The target is a bacterial DUF507 family protein.

Target sequence: MRLTEYEISKIVHKVFTTWKAEKLMTPIASEGEILLLLEDLLRKNMQAEDALNLEVQKMVDALVEQSPEEIDQHKMFQLVKKQLIKERKLVI

Starting nanobody, numbered sequentially along the chain: EVQLVESGGGQVETGGSLRLSCQASGSFSSIIYDAWFRQRPGKEREFVATILSDGSYTTYGSSVKGRFTISRDNAKSTVYLQMNSLKPEDTAVYYCYAGGSGSDSWGQGTQVTVSS

Structure prediction before any mutation:
């Protein structure tokens, strides 16, 4: 799922506001700095998943090029993605 | 990087059996799936079988389903292709393939010849 910059900002603001209100964090930097860090983290995570999906598709395509009818591409995509996340210890 | 070495090819009569082995060296744990392909004389390389590295998914080419079995032995870093009820049409060079994190690898191939 791809989020716009506006959606990223809204999610980050809501998460930060909730954590502060429920006392789930102790800020050691300004609110502006924390919000920028959270936005950057979310953006990088989405970019990492986009890159992963492209890599998984390439791996599935390498099998399917010579066997388009014999491989369930959706199932193979999901299973390869799951294994690659596990092998690389990704949080996505 | 993973290096793959096939073995077990040879000549066999129609109806016979062979077991191909593909031994991996290097980063075996980085392999996500293994596959066998073959190239028959005058034809393009075609899919034979694949197995996911955790063993949870296998599938076969329609021409070999029911006769060939792919399997994996993680302790030996080896993938096998058990070929039963062999036919002259199975004569080909068989290639091991590994799809892995960041890279893929092919073996050099092993010749299987099925005589009438």
């Amino acid at each position: 799922m791809r989020l716009t910059e506006y959606e990223i900002s809204k999610i980050v603001h809501k998460v930060f506001t909730t954590w502060k209100a429920e006392k789930l964090m102790t800020p050691i930097a300004s609110e502006g700095e924390i919000l920028l860090l959270l936005e950057d983290l979310l953006r990088k995570n989405m970019q990492a998943e986009d890159a992963l999906n492209l890599e998984v598709q390439k791996m599935v395509d390498a099998l399917v090029e010579q066997s388009p009818e014999e491989i369930d591409q959706h199932k193979m995509f999901q299973l390869v993605k799951k294994q690659l996340i596990k092998e690389r210890k990704l949080v996505i | 990087e993973v290096q793959l070495v096939e073995s077990g090819g040879g000549q066999v009569e129609t109806g016979g059996s062979l077991r191909l082995s593909c031994q991996a060296s290097g980063s075996f744990s980085s392999i996500i799936y293994d596959a066998w392909f073959r190239q028959r004389p005058g034809k393009e390389r075609e899919f034979v079988a694949t197995i996911l590295s955790d063993g949870s998914y296998t599938t076969y080419g329609s021409s070999v389903k029911g006769r060939f079995t792919i399997s994996r032995d993680n302790a030996k870093s080896t993938v096998y292709l058990q070929m039963n009820s062999l036919k002259p049409e199975d004569t080909a060079v068989y290639y091991c393939y590994a799809g892995g994190s960041g890279s893929d690898s092919w073996g050099q191939g092993t010749q299987v010849t099925v005589s009438s």

Every structure and effect described here is a prediction, and none rests on a binding measurement.

The first trial combines Tyr33Phe, Tyr57Asn and Ser101Leu in the binder. In CDR1, Tyr33 lies against target Met59, Leu63 and Met76 and hydrogen-bonds to the Met59 backbone. In CDR2, Tyr57 covers target Lys75, Met76 and Leu79, and in CDR3, Ser101 hydrogen-bonds to target Arg88. The variant's predicted affinity falls sharply. No reliable bound arrangement emerges, so the loss cannot be traced to any one replacement.

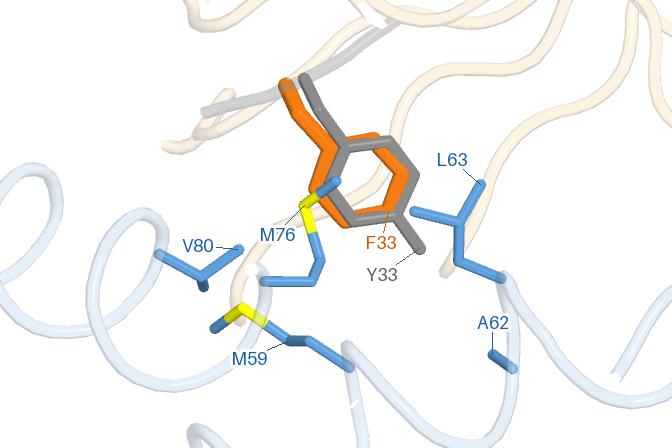
Binder Tyr33Phe, with the old side chain in gray, the new one in orange and target Met59, Leu63 and Met76 in blue. The close-ups each come from a single predicted structure, whose polar contacts are dashed; the discussion ignores those that don't recur across predictions.

Tyr33Asn alone changes the ring that spans target Met59, Leu63 and Met76. This variant is predicted to perform worse than the incumbent, still the starting design. Asparagine keeps only the Leu63 contact and loses the backbone hydrogen bond. It is probably too short and polar for this hydrophobic patch.

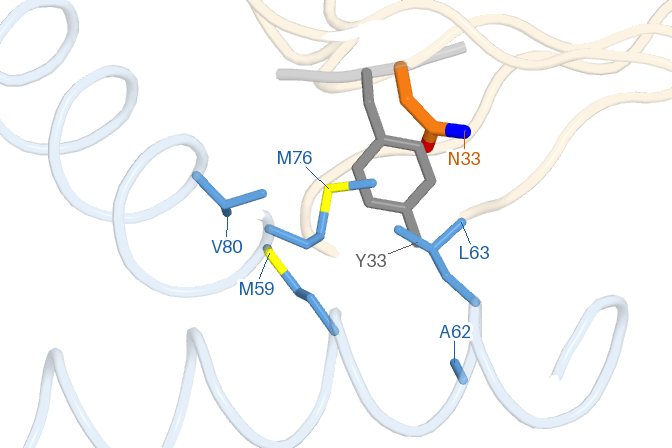
Binder Tyr33Asn beside target Met59, Leu63 and Met76.

Tyr33Leu comes with Tyr97Trp and Gly102Tyr in CDR3, where Tyr97 grazes target Ala62 and the Gly102 backbone hydrogen-bonds to target Glu55. The computed change in binding is negligible, and the incumbent stays. Leu33 meets target Leu63, Met76 and Val80, and Trp97 rests on Ala62 and Leu63, but the hydrogen bonds to Met59 and Glu55 disappear. The new packing may offset those losses.

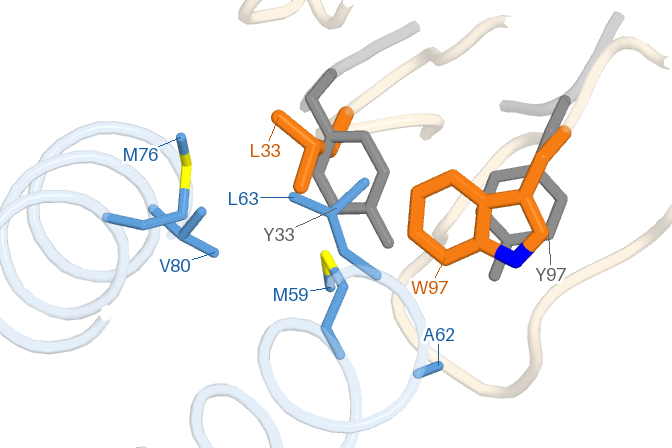
Binder Tyr33Leu and Tyr97Trp near target Ala62, Leu63, Met76 and Val80.

Ala35Gly removes a CDR1 methyl group that just reaches target Leu63. The verdict is reduced predicted binding. Glycine has no lasting contact with the target. So small a contact hardly explains the result, although glycine could also loosen the strand that supports neighbouring interface residues.

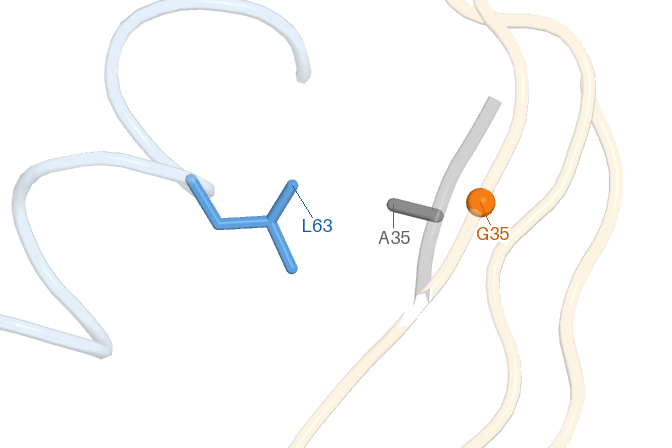
Binder Ala35Gly beside target Leu63.

The next trial joins Ile32Pro, Tyr97Arg and Gly99Asp. Ile32 in CDR1 sits among target Met59, Val80, Gln83, Leu84 and Glu87, while Tyr97 and Gly99 in CDR3 brush target Ala62 and Met59, respectively. Modelled affinity drops steeply, and the binder cannot be placed with confidence. Proline may distort CDR1, or the new charges may suit the nonpolar surface poorly.

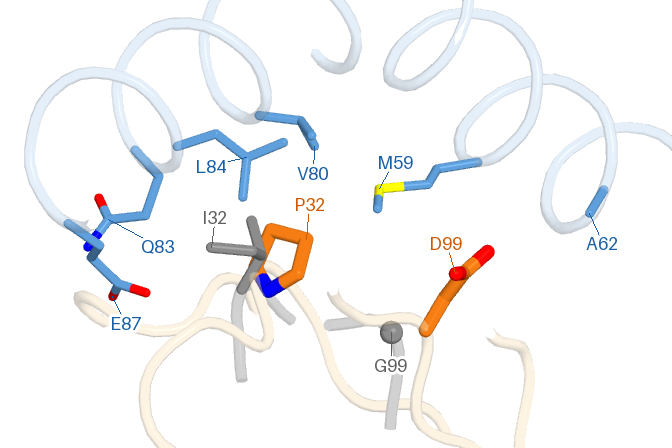
Binder Ile32Pro and Gly99Asp with target Met59, Val80, Gln83, Leu84 and Glu87.

Ser101Leu, now alone, replaces the serine that hydrogen-bonds to target Arg88. The variant is expected to do worse than the incumbent. Leucine only skims target Glu55 and Arg88, and the bond is gone. A small hydroxyl-bearing side chain seems to suit these charged residues better than a hydrocarbon does.

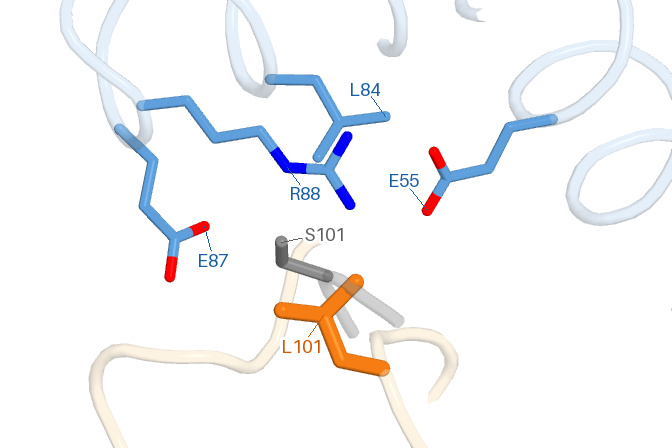
Binder Ser101Leu near target Glu55 and Arg88.

Gly99Met adds a side chain where CDR3 makes only glancing contact with target Met59. The predicted change in binding is an increase, and this variant becomes the incumbent. Met99 settles against Met59, and this flexible, nonpolar pairing probably supplies the gain. It comes despite the loss of hydrogen bonds from binder Asp54 to target Gln83 and from binder Gly102 to target Glu55, so neither appears essential.

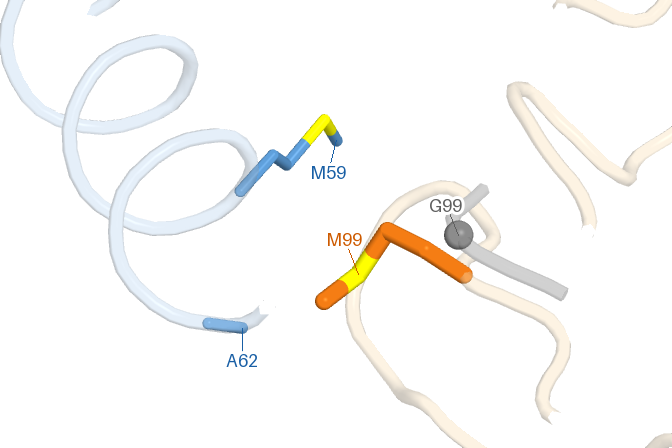
Binder Gly99Met beside target Met59 and Ala62.

Tyr57Pro removes the ring lying on target Lys75, Met76 and Leu79. In the incumbent, this tyrosine also hydrogen-bonds to the backbone of target Asp72. The computed verdict is essentially unchanged binding, and the replacement is not kept. Proline makes no consistent contact, but binder Thr58 picks up target Leu79, which may partly compensate.

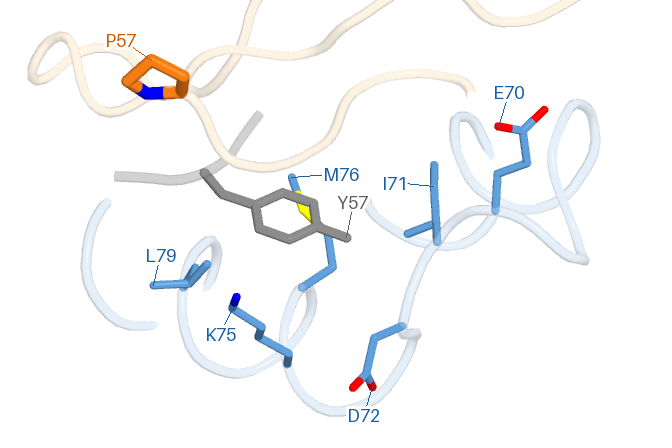
Binder Tyr57Pro with target Asp72, Lys75, Met76 and Leu79.

Tyr57Gln puts a flexible amide in place of the same ring and its bond to target Asp72. Predicted affinity is roughly maintained, and the incumbent stays. Glutamine retains only the contact with target Leu79. Together with the proline result, this suggests that the tyrosine contributes less than its broad footprint implies.

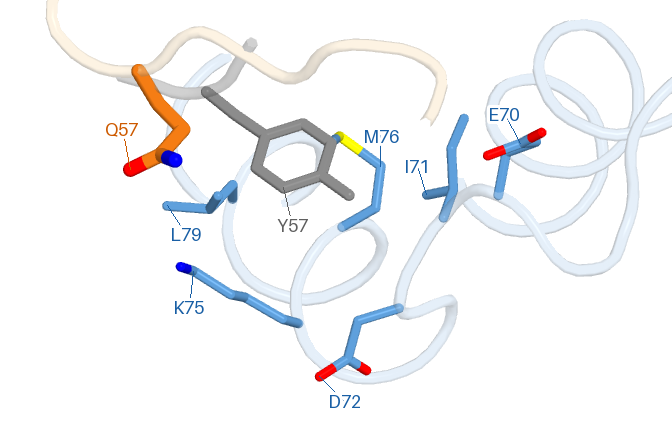
Binder Tyr57Gln with target Asp72, Lys75, Met76 and Leu79.

Tyr33Met returns to the tyrosine that bonds to target Met59 and also covers Leu63 and Met76. In the predictions, this variant performs far worse than the incumbent. Methionine still reaches Leu63 and Met76 but loses both the packing and the hydrogen bond at Met59. Hydrophobicity alone seems insufficient here. Leucine was tolerated earlier, but its companion replacements may have masked a cost.

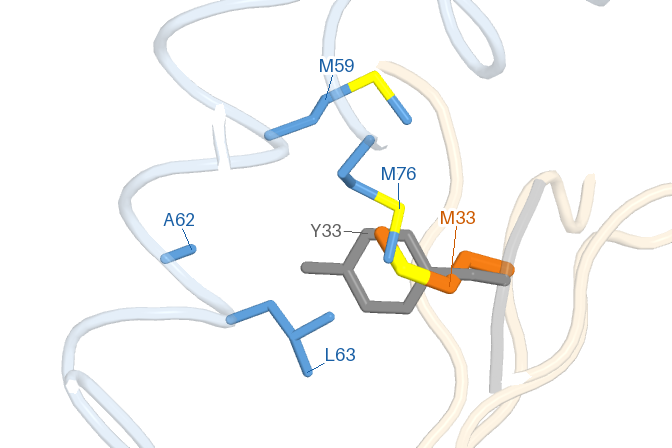
Binder Tyr33Met beside target Met59, Leu63 and Met76.

Ser53Asn alters a CDR2 residue that hydrogen-bonds to target Gln83. The modelled change in binding is negligible, so serine stays. Asparagine rests against Gln83 without that bond, while binder Asp54 regains its own bond to Gln83. The neighbours appear able to stand in for one another.

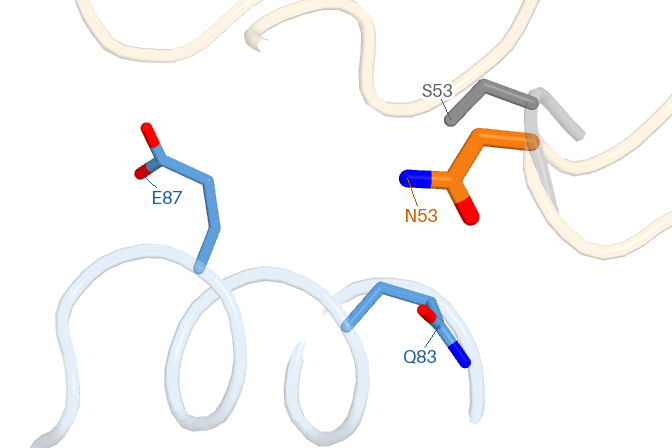
Binder Ser53Asn near target Gln83 and Glu87.

Tyr57Ile, Tyr97Asn and Met99Phe are tried together. Beforehand, Tyr57 engages target Asp72, Lys75, Met76 and Leu79, Tyr97 grazes Ala62, and Met99 lies on Met59. The verdict is greatly reduced predicted binding. Ile57 keeps only Leu79, Asn97 loses touch with the target, and Phe99 spreads over target Lys58, Met59 and Ala62. Since position 57 tolerates other replacements, the rigid ring at 99 or the lost ring at 97 is the likelier cause, though neither is isolated.

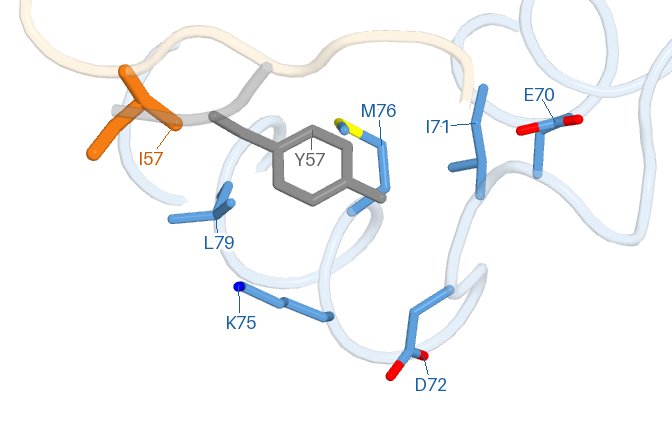
Binder Tyr57Ile with target Asp72, Lys75, Met76 and Leu79.

Ser56Gln lengthens a CDR2 side chain at the fringe of target Leu79. The variant is predicted to perform on par with the incumbent and is not carried forward. Glutamine also only brushes Leu79, so the extra length apparently finds little to engage.

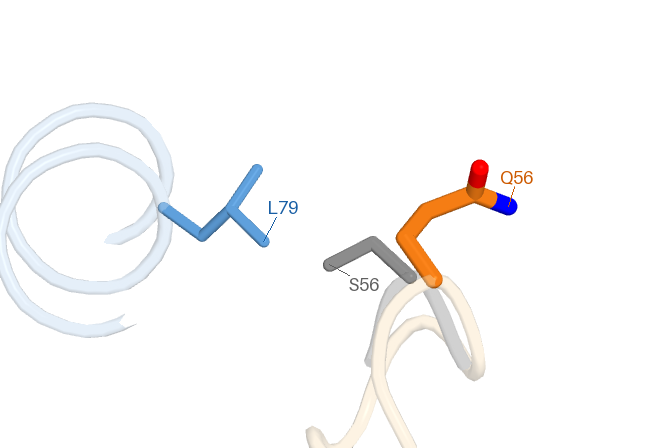
Binder Ser56Gln beside target Leu79.

Ile31Val, Tyr97Val and Gly100Val change residues that lightly touch target Gln83, Ala62 and Met59, respectively. The computed change in binding is a large decrease. None of the valines holds a contact with the target, but losing such faint contacts explains little. Branched side chains at 97 and 100 may disturb the shape of CDR3.

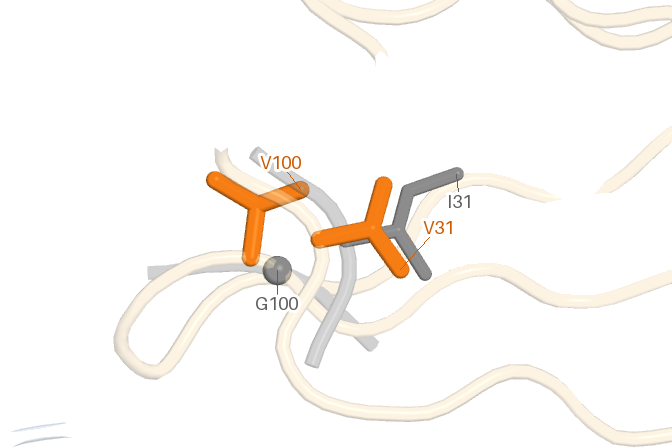
Binder Ile31Val and Gly100Val, with no target residue near enough to be drawn.

Thr59Val replaces a CDR2 threonine that hydrogen-bonds to the backbone of target Glu70. The verdict is about the same predicted binding, and threonine remains. The similarly shaped valine lies against target Glu70 and Ile71, plausibly trading the bond for packing of comparable value.

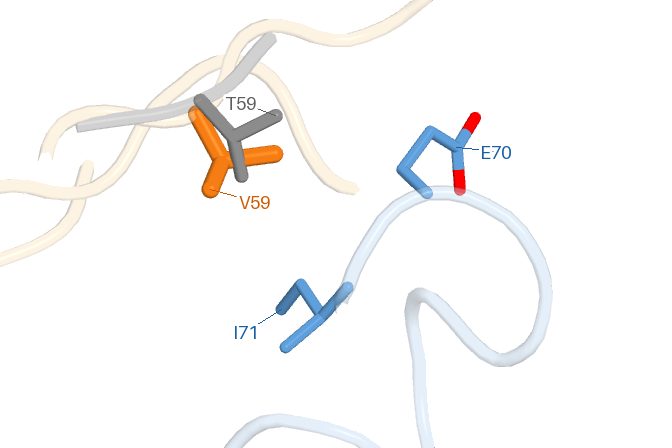
Binder Thr59Val beside target Glu70 and Ile71.

Another trial combines Ser30Lys, Ile32Val and Asp54Asn. In the incumbent, Ser30 in CDR1 has no stable target contact, Ile32 touches target Met59, Val80 and Leu84, and Asp54 rests against target Gln83. Predicted affinity increases, and all three replacements are kept. Lys30 forms a salt bridge with target Glu87, Val32 retains Met59 and Val80, and Asn54 hydrogen-bonds to Gln83. Binder Trp106 also gains contact with target Gln66. Adding a positive charge and removing a negative one may suit the region around Glu87, but no single replacement can take the credit.

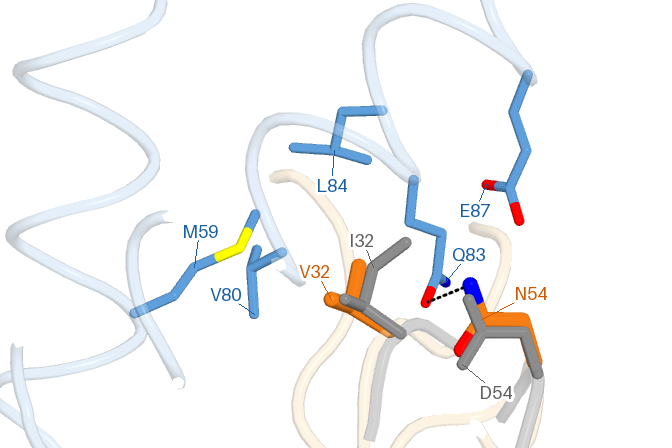
Binder Ile32Val and Asp54Asn with target Met59, Val80, Gln83, Leu84 and Glu87.

The best design overall carries Ser30Lys, Ile32Val, Asp54Asn and Gly99Met. It is predicted to bind far better than the starting design, with moderate confidence in the modelled interface.

Final sequence: EVQLVESGGGQVETGGSLRLSCQASGSFSKIVYDAWFRQRPGKEREFVATILSNGSYTTYGSSVKGRFTISRDNAKSTVYLQMNSLKPEDTAVYYCYAMGSGSDSWGQGTQVTVSS

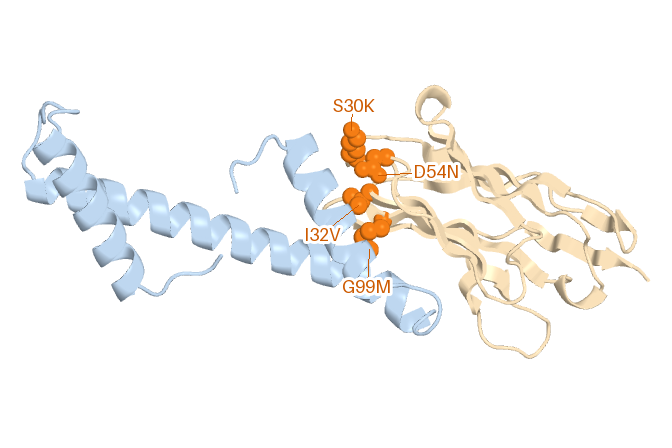
The whole final complex, with the target in pale blue, the binder in pale orange and the side chains that differ from the start as orange spheres.

The predictions favor a binder that covers the target's hydrophobic helical surface at Met59, Leu63, Met76, Leu79 and Val80. Tyrosine at binder position 33 offers both a ring and a hydrogen bond, and methionine at 99 adds packing on target Met59. Binder Val32, Phe37, Phe47, Thr50 and Leu52 extend this cover, although the last four were never varied.

At the polar rim, the predictions favor binder Ser101 facing target Arg88, and binder Lys30 and Asn54, tested only together with Val32, facing target Glu87 and Gln83. Binder positions 53, 56, 57 and 59 accept the single replacements tried, without gain. The results argue against asparagine or methionine at 33, glycine at 35 and leucine at 101. They also suggest caution with nonaromatic residues at 97, proline at 32, aspartate or phenylalanine at 99, and valine at 31 or 100, all of which appeared only in combinations predicted to bind much worse.